Interviewer: The target is the transglycosylase SLT domain-containing protein from Aeromicrobium terrae: MVGSQADAGQASQAAPVDDSALGVAADRVSRSTLRPAIAELQKEQKERAAALKDPRTAARQLLAERGWAGEFSCLDALWSGESGWDPRATNQSSGAYGIPQSLPATKMATAGKDWRTNPITQIRWGLGYIEASYGSPCAAQAFKQGHGWY

The starting nanobody, numbered sequentially: QVQLQESGGGLVQAGSSLRLACAATGSSSKIFEAGWYRQAPGKQRGMVAIIYARGITYYADSVKGRFTISRDNAKNTVYLQMNSLKPEDTATYYCHAEFPGRGSGGGGKQSYWGQGTQVTVSS

A model of the two together, with the target as the first chain:
Amino acid sequence: MVGSQADAGQASQAAPVDDSALGVAADRVSRSTLRPAIAELQKEQKERAAALKDPRTAARQLLAERGWAGEFSCLDALWSGESGWDPRATNQSSGAYGIPQSLPATKMATAGKDWRTNPITQIRWGLGYIEASYGSPCAAQAFKQGHGWY
Amino acid sequence: QVQLQESGGGLVQAGSSLRLACAATGSSSKIFEAGWYRQAPGKQRGMVAIIYARGITYYADSVKGRFTISRDNAKNTVYLQMNSLKPEDTATYYCHAEFPGRGSGGGGKQSYWGQGTQVTVSS
């Protein structure tokens, strides 16, 4: 765990947000492309911060993008039981980690380098896992109710 | 009790193919989810391919189009077909598999790792 390259939090903290760090390298030709890139980074940081405060609202938005707007109550029951929606929740026995309790935790790296700390990355991974394994959040919740795990 | 036994590794030339197999013994349950992971010296173990319970597969970007994960439920075995091998594919390859827990309210998924099989690709 300690030696993981992804746990440096580089996507969450290290990206320069100030034009002077980018502007020196992008002096003339890249200026028009730099403005959209900076705006996109700022949007992502606002979304991450909001999701840290309220991961359930972030999940509602991500569910809607997948056509699963009606599945939130099942997802909420599922992930409340797994992690209490804590992006740093860790099962000390198994190593299951994060909002969806990924096992191994590193499966979440497939959804982004910032998977250890970014609840949006964890939720995206978890919804993909649910689709691939169960078909939908309500199917996953029903499976967990019958089996004690998902 | 459950054991995962990997086979099919070896030393091959770049451009060659290998097929890894991971046979589960000691369980009457079918594999729920399985995957192949690899670790080169000095690196962290990384995902190569996963096959999920509904048969949907996922691959690391570095192997997409070259590697195929599959399973044979009758034999409780997972395979990794590795085509167009490159020197950077050199690693120890590990099988990971999860099996259902027991009973209502049961003890959760049972997760196991194989011992690893070496794949070495020379240029």

Designer: Every structure and outcome here comes from prediction, with no binding ever measured.

Interviewer: What does A53P/E98I/G108H do to the nanobody?

Designer: It is predicted to bind far better and becomes the template. In CDR2, P53 rests against target S133, which alanine only grazed. In CDR3, I98 packs against target L103, as binder S111 now does too, while H108 still just brushes target W149. Isoleucine plausibly suits a leucine neighbour better than glutamate does, but the mutations arrive together, so none can claim the gain alone.

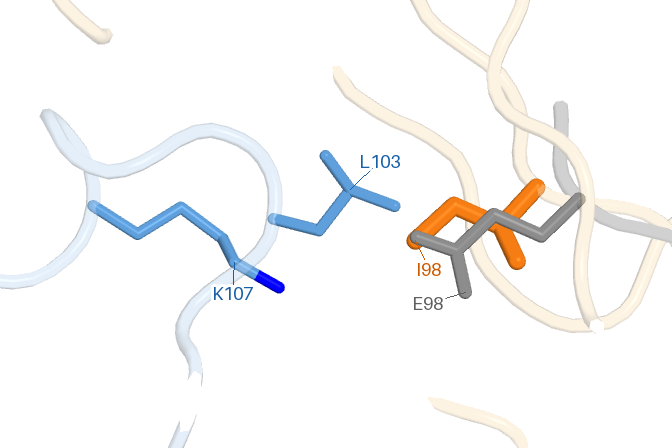
E98I beside target L103 and K107, with the old side chain gray, the new one orange and target residues blue. Here and below, any dashes link polar atoms that lie close in one sampled model; some don't hold up in repeat predictions, and the text doesn't count them.

Interviewer: What about Y52W, in CDR2?

Designer: It comes out behind in the prediction. Tryptophan lies against target Y129 and A132 just as tyrosine does, and binder M47 gains contact with target K107. Those contacts don't explain the decline.

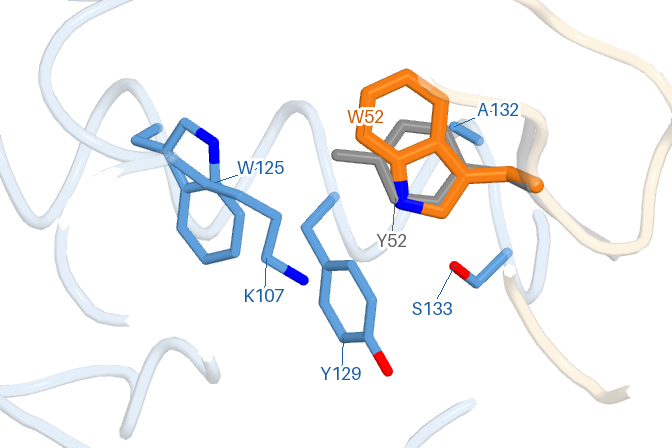
Y52W with target K107, W125, Y129, A132 and S133.

Interviewer: And H96Y/G107Y/S111F, all in CDR3?

Designer: The prediction is about level, so the template stays. Y96 keeps histidine's contact with target P104, Y107 only skims target H147 to W149, and F111 reaches target P104 as well as L103. The binder shifts, bringing its F32 against target F143 and its Y37 into a hydrogen bond with target T106, for no net benefit.

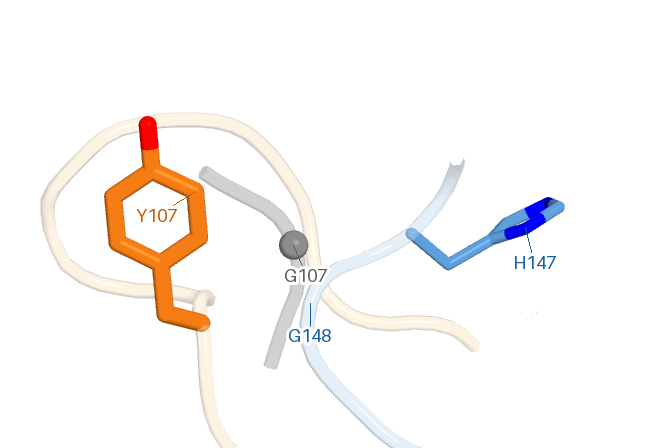
G107Y near target H147 and G148, with the old binder laid onto the new pose.

Interviewer: How does E33V fare in CDR1?

Designer: It is predicted to bind far worse. E33 forms a salt bridge with target K107, and with valine there is no reliable placement of the binder at all. That suggests the charge pair anchors the complex.

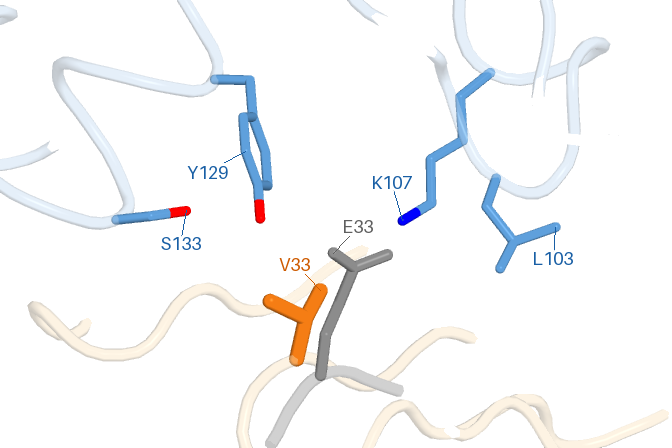
E33V with target L103, K107, Y129 and S133.

Interviewer: What happens with H96L?

Designer: The design falls behind in the prediction. Leucine still touches target P104, and binder K109 picks up a hydrogen bond to target Y129, but framework W113 loses its hold on P104. A flat ring at 96 may support that packing better, which would fit tyrosine being tolerated in the earlier combination.

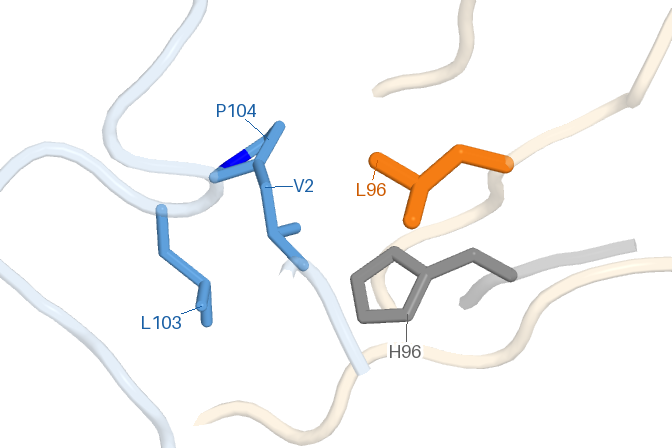
H96L with target V2, L103 and P104.

Interviewer: Next is E33D/G106F.

Designer: This one is predicted to bind better and takes over as the template. The shorter aspartate preserves the salt bridge to target K107. In CDR3, F106 grazes target H147 and G148, where glycine had no stable contact. The pose moves, and binder F32 gains packing against target S133. Either mutation could be responsible.

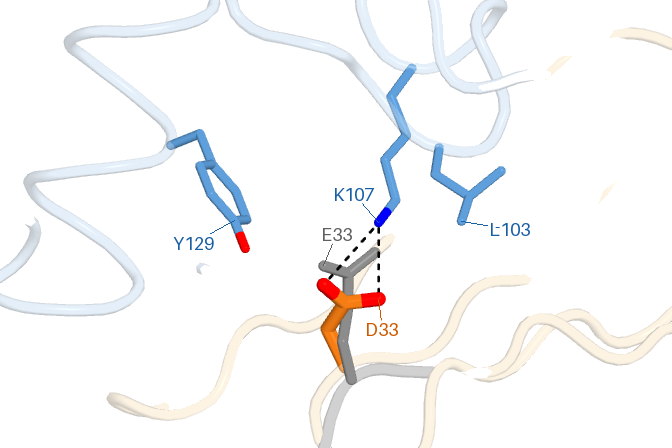
E33D with target L103, K107 and Y129.

Interviewer: What does R54D do in CDR2?

Designer: It comes out far behind in the prediction. R54 hydrogen-bonds to the backbone of target E131, makes a backbone-to-backbone bond with A132, and lies along A132 through G135. Aspartate keeps only the packing on A132. This is the end of a target helix, where exposed carbonyls generally welcome a positive charge, so a short acid is probably a poor match.

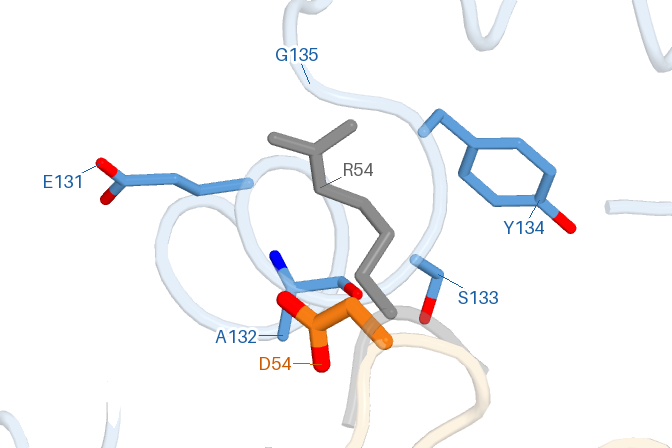
R54D beside target E131 through G135.

Interviewer: And F106L?

Designer: Predicted binding is essentially unchanged, and the template keeps phenylalanine. The ring brushes target H147 and G148, and leucine only G148. The aromatic ring seems dispensable at this light contact.

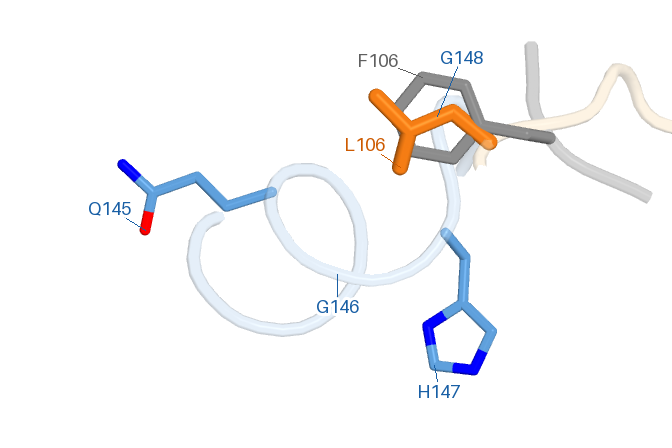
F106L near target Q145, G146, H147 and G148.

Interviewer: What about R54Y/K109R?

Designer: The pair is predicted to bind far worse. Y54 touches only target S133, giving up arginine's hydrogen bonds. In CDR3, R109 packs on target L103 and W149 as lysine does, but bonds to the backbone of Q101 instead of Y150. Losing R54 could be enough, given R54D, though the change at 109 may contribute.

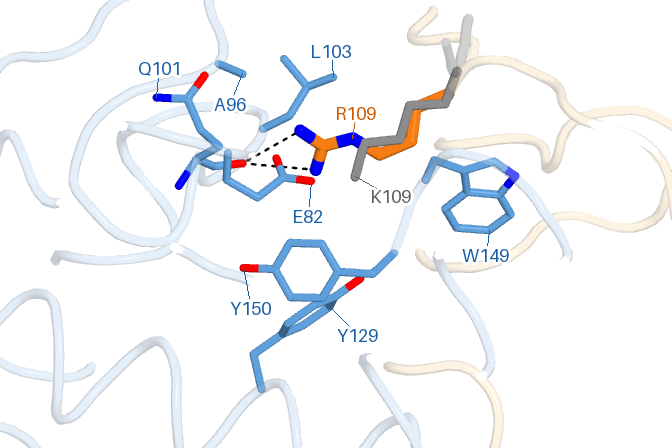
K109R among target E82, A96, Q101, L103, Y129, W149 and Y150.

Interviewer: How about S28T, in CDR1?

Designer: It draws level in the prediction and isn't kept. Neither serine nor threonine makes a lasting contact with the target, so the extra methyl group has little to act on.

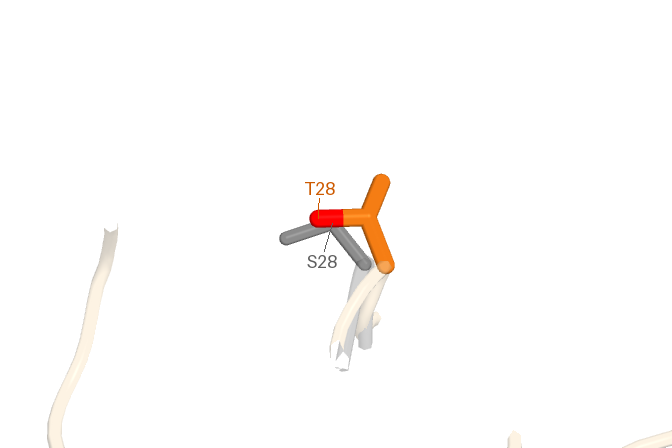
S28T, with no target residue close enough to be drawn.

Interviewer: And I50N, in CDR2?

Designer: It comes out ahead in the prediction and is the new template. Isoleucine packs against target K107, whereas asparagine only brushes K107 and T110. Meanwhile binder Y58 gains a hydrogen bond to the backbone of target G128. A polar residue may sit more comfortably near the charged lysine, or let Y58 settle.

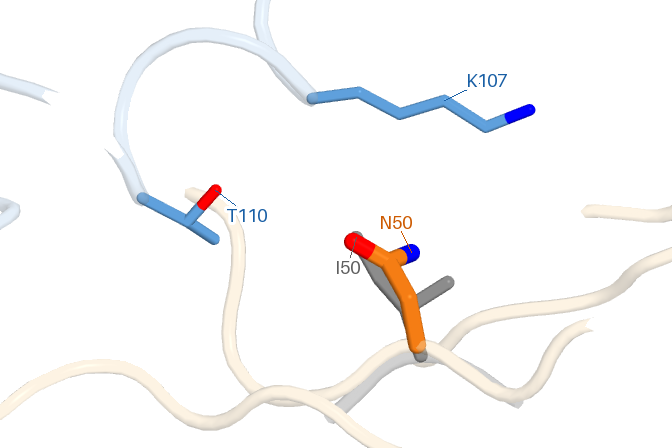
I50N with target K107 and T110.

Interviewer: What comes of R54I/H108T/K109M?

Designer: It is predicted to bind far worse. I54 retains only packing on target A132. M109 stays against target W149 but loses L103 and the bond to the Y150 backbone. T108 skims W149 as histidine does, and binder M47 gains contact with target K107. Removing the hydrogen bonds at both 54 and 109 is the likely cost, though their shares can't be separated.

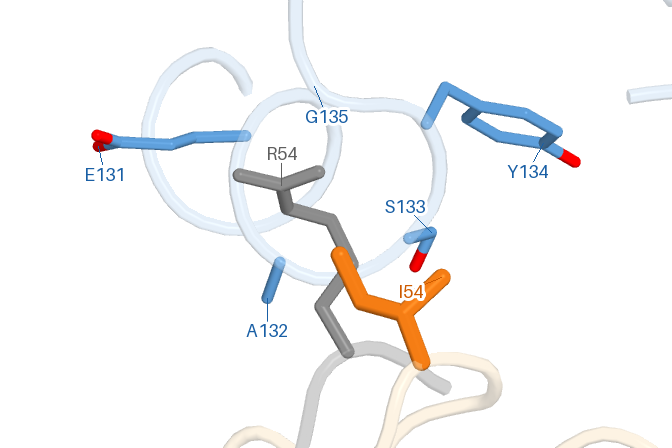
R54I beside target E131 through G135.

Interviewer: And R54G/F106T?

Designer: That design ends up behind in the prediction. Glycine has no steady contact where arginine follows the target helix end. F106, which by now packs on target H147, gives way to a threonine that just grazes G148. The drop is milder than with the other replacements of R54, and the contacts don't say why.

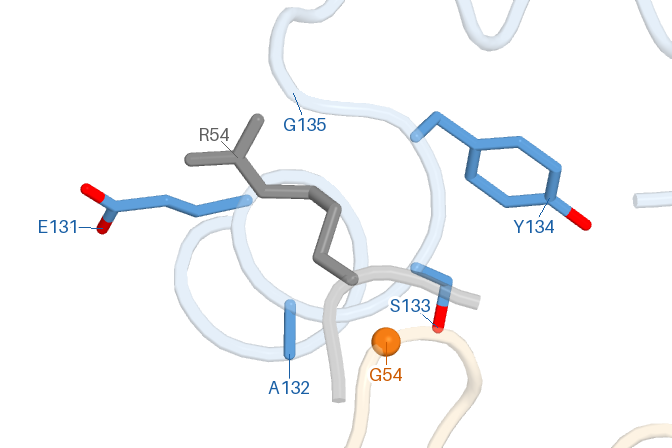
R54G beside target E131 through G135.

Interviewer: What does S111W do in CDR3?

Designer: Predicted binding stays about the same, so serine remains. Tryptophan keeps the contact with target L103 and adds S93 and S94, but binder Y58 loses its bond to target G128. The gain and loss may cancel.

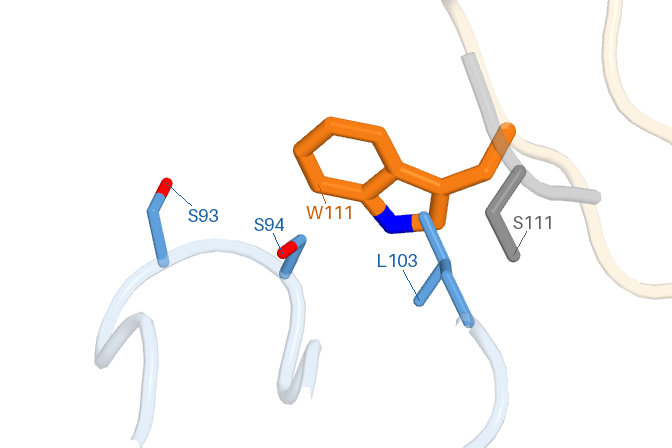
S111W with target S93, S94 and L103.

Interviewer: What about P53G?

Designer: It lands far behind in the prediction. Proline packs against target S133, while glycine, like the original alanine, merely brushes A132 and S133. Proline also restricts the backbone, so it may hold CDR2 in shape for neighbouring R54.

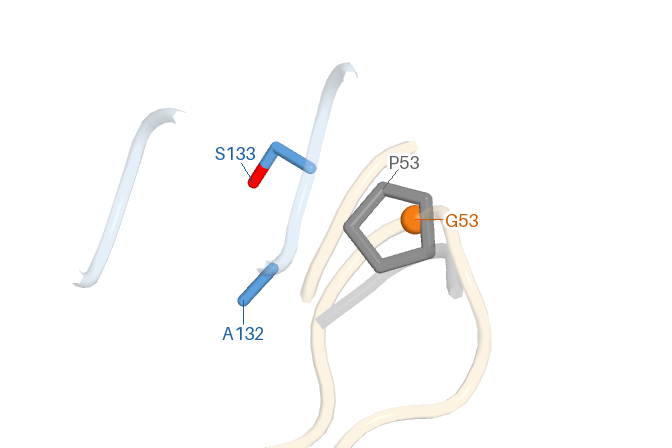
P53G with target A132 and S133.

Interviewer: And D33Y/I56V/G107H?

Designer: It is predicted to bind far worse, with no dependable pose. In the template, D33 pairs with target K107, I56 in CDR2 packs on target A132, and binder G107 makes a backbone hydrogen bond with target H147. Losing the acid is the main suspect because E33V behaves similarly, but the other mutations aren't tested alone.

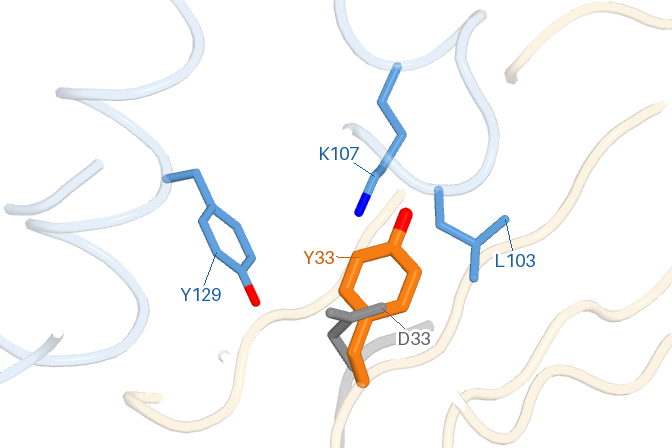
D33Y with target L103, K107 and Y129.

Interviewer: Which design is best overall?

Designer: The one carrying E33D/I50N/A53P/E98I/G106F/G108H. It has a confidently modelled interface and is predicted to bind far better than the start.

Its sequence is: QVQLQESGGGLVQAGSSLRLACAATGSSSKIFDAGWYRQAPGKQRGMVANIYPRGITYYADSVKGRFTISRDNAKNTVYLQMNSLKPEDTATYYCHAIFPGRGSGFGHKQSYWGQGTQVTVSS

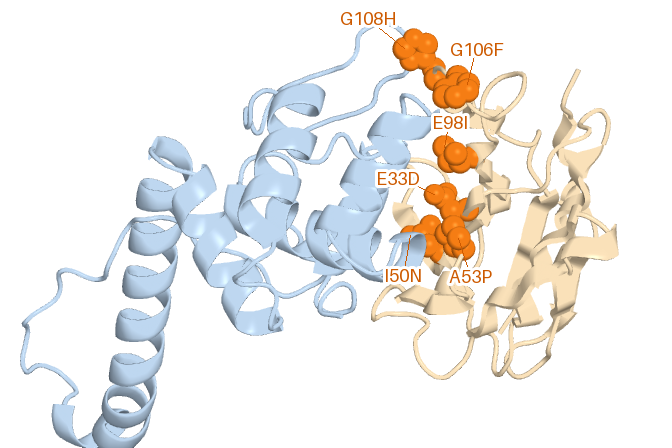
The final complex, with the target pale blue, the binder pale orange and side chains that differ from the start as orange spheres.

Interviewer: So what does this target want from a binder?

Designer: The predictions favor an acid at binder position 33, facing target K107, with polar asparagine preferred to isoleucine nearby at 50. Along the target helix ending near Y134, they favor tyrosine at 52, rigid proline at 53 and arginine at 54, with binder Y58 bonding to the G128 backbone.

Target L103, P104 and W149 take mostly nonpolar packing, from binder F32, Y37, H96, I98, P100 and W113. Binder K109 adds both packing and a bond to the target Y150 backbone, and looks worth keeping, although it is never changed alone. Phenylalanine and leucine do about equally well at 106.

The things to avoid are removing the acid at 33, replacing R54, and putting glycine at 53, tryptophan at 52 or leucine at 96. Extra bulk at 111 adds contacts without improving predicted binding.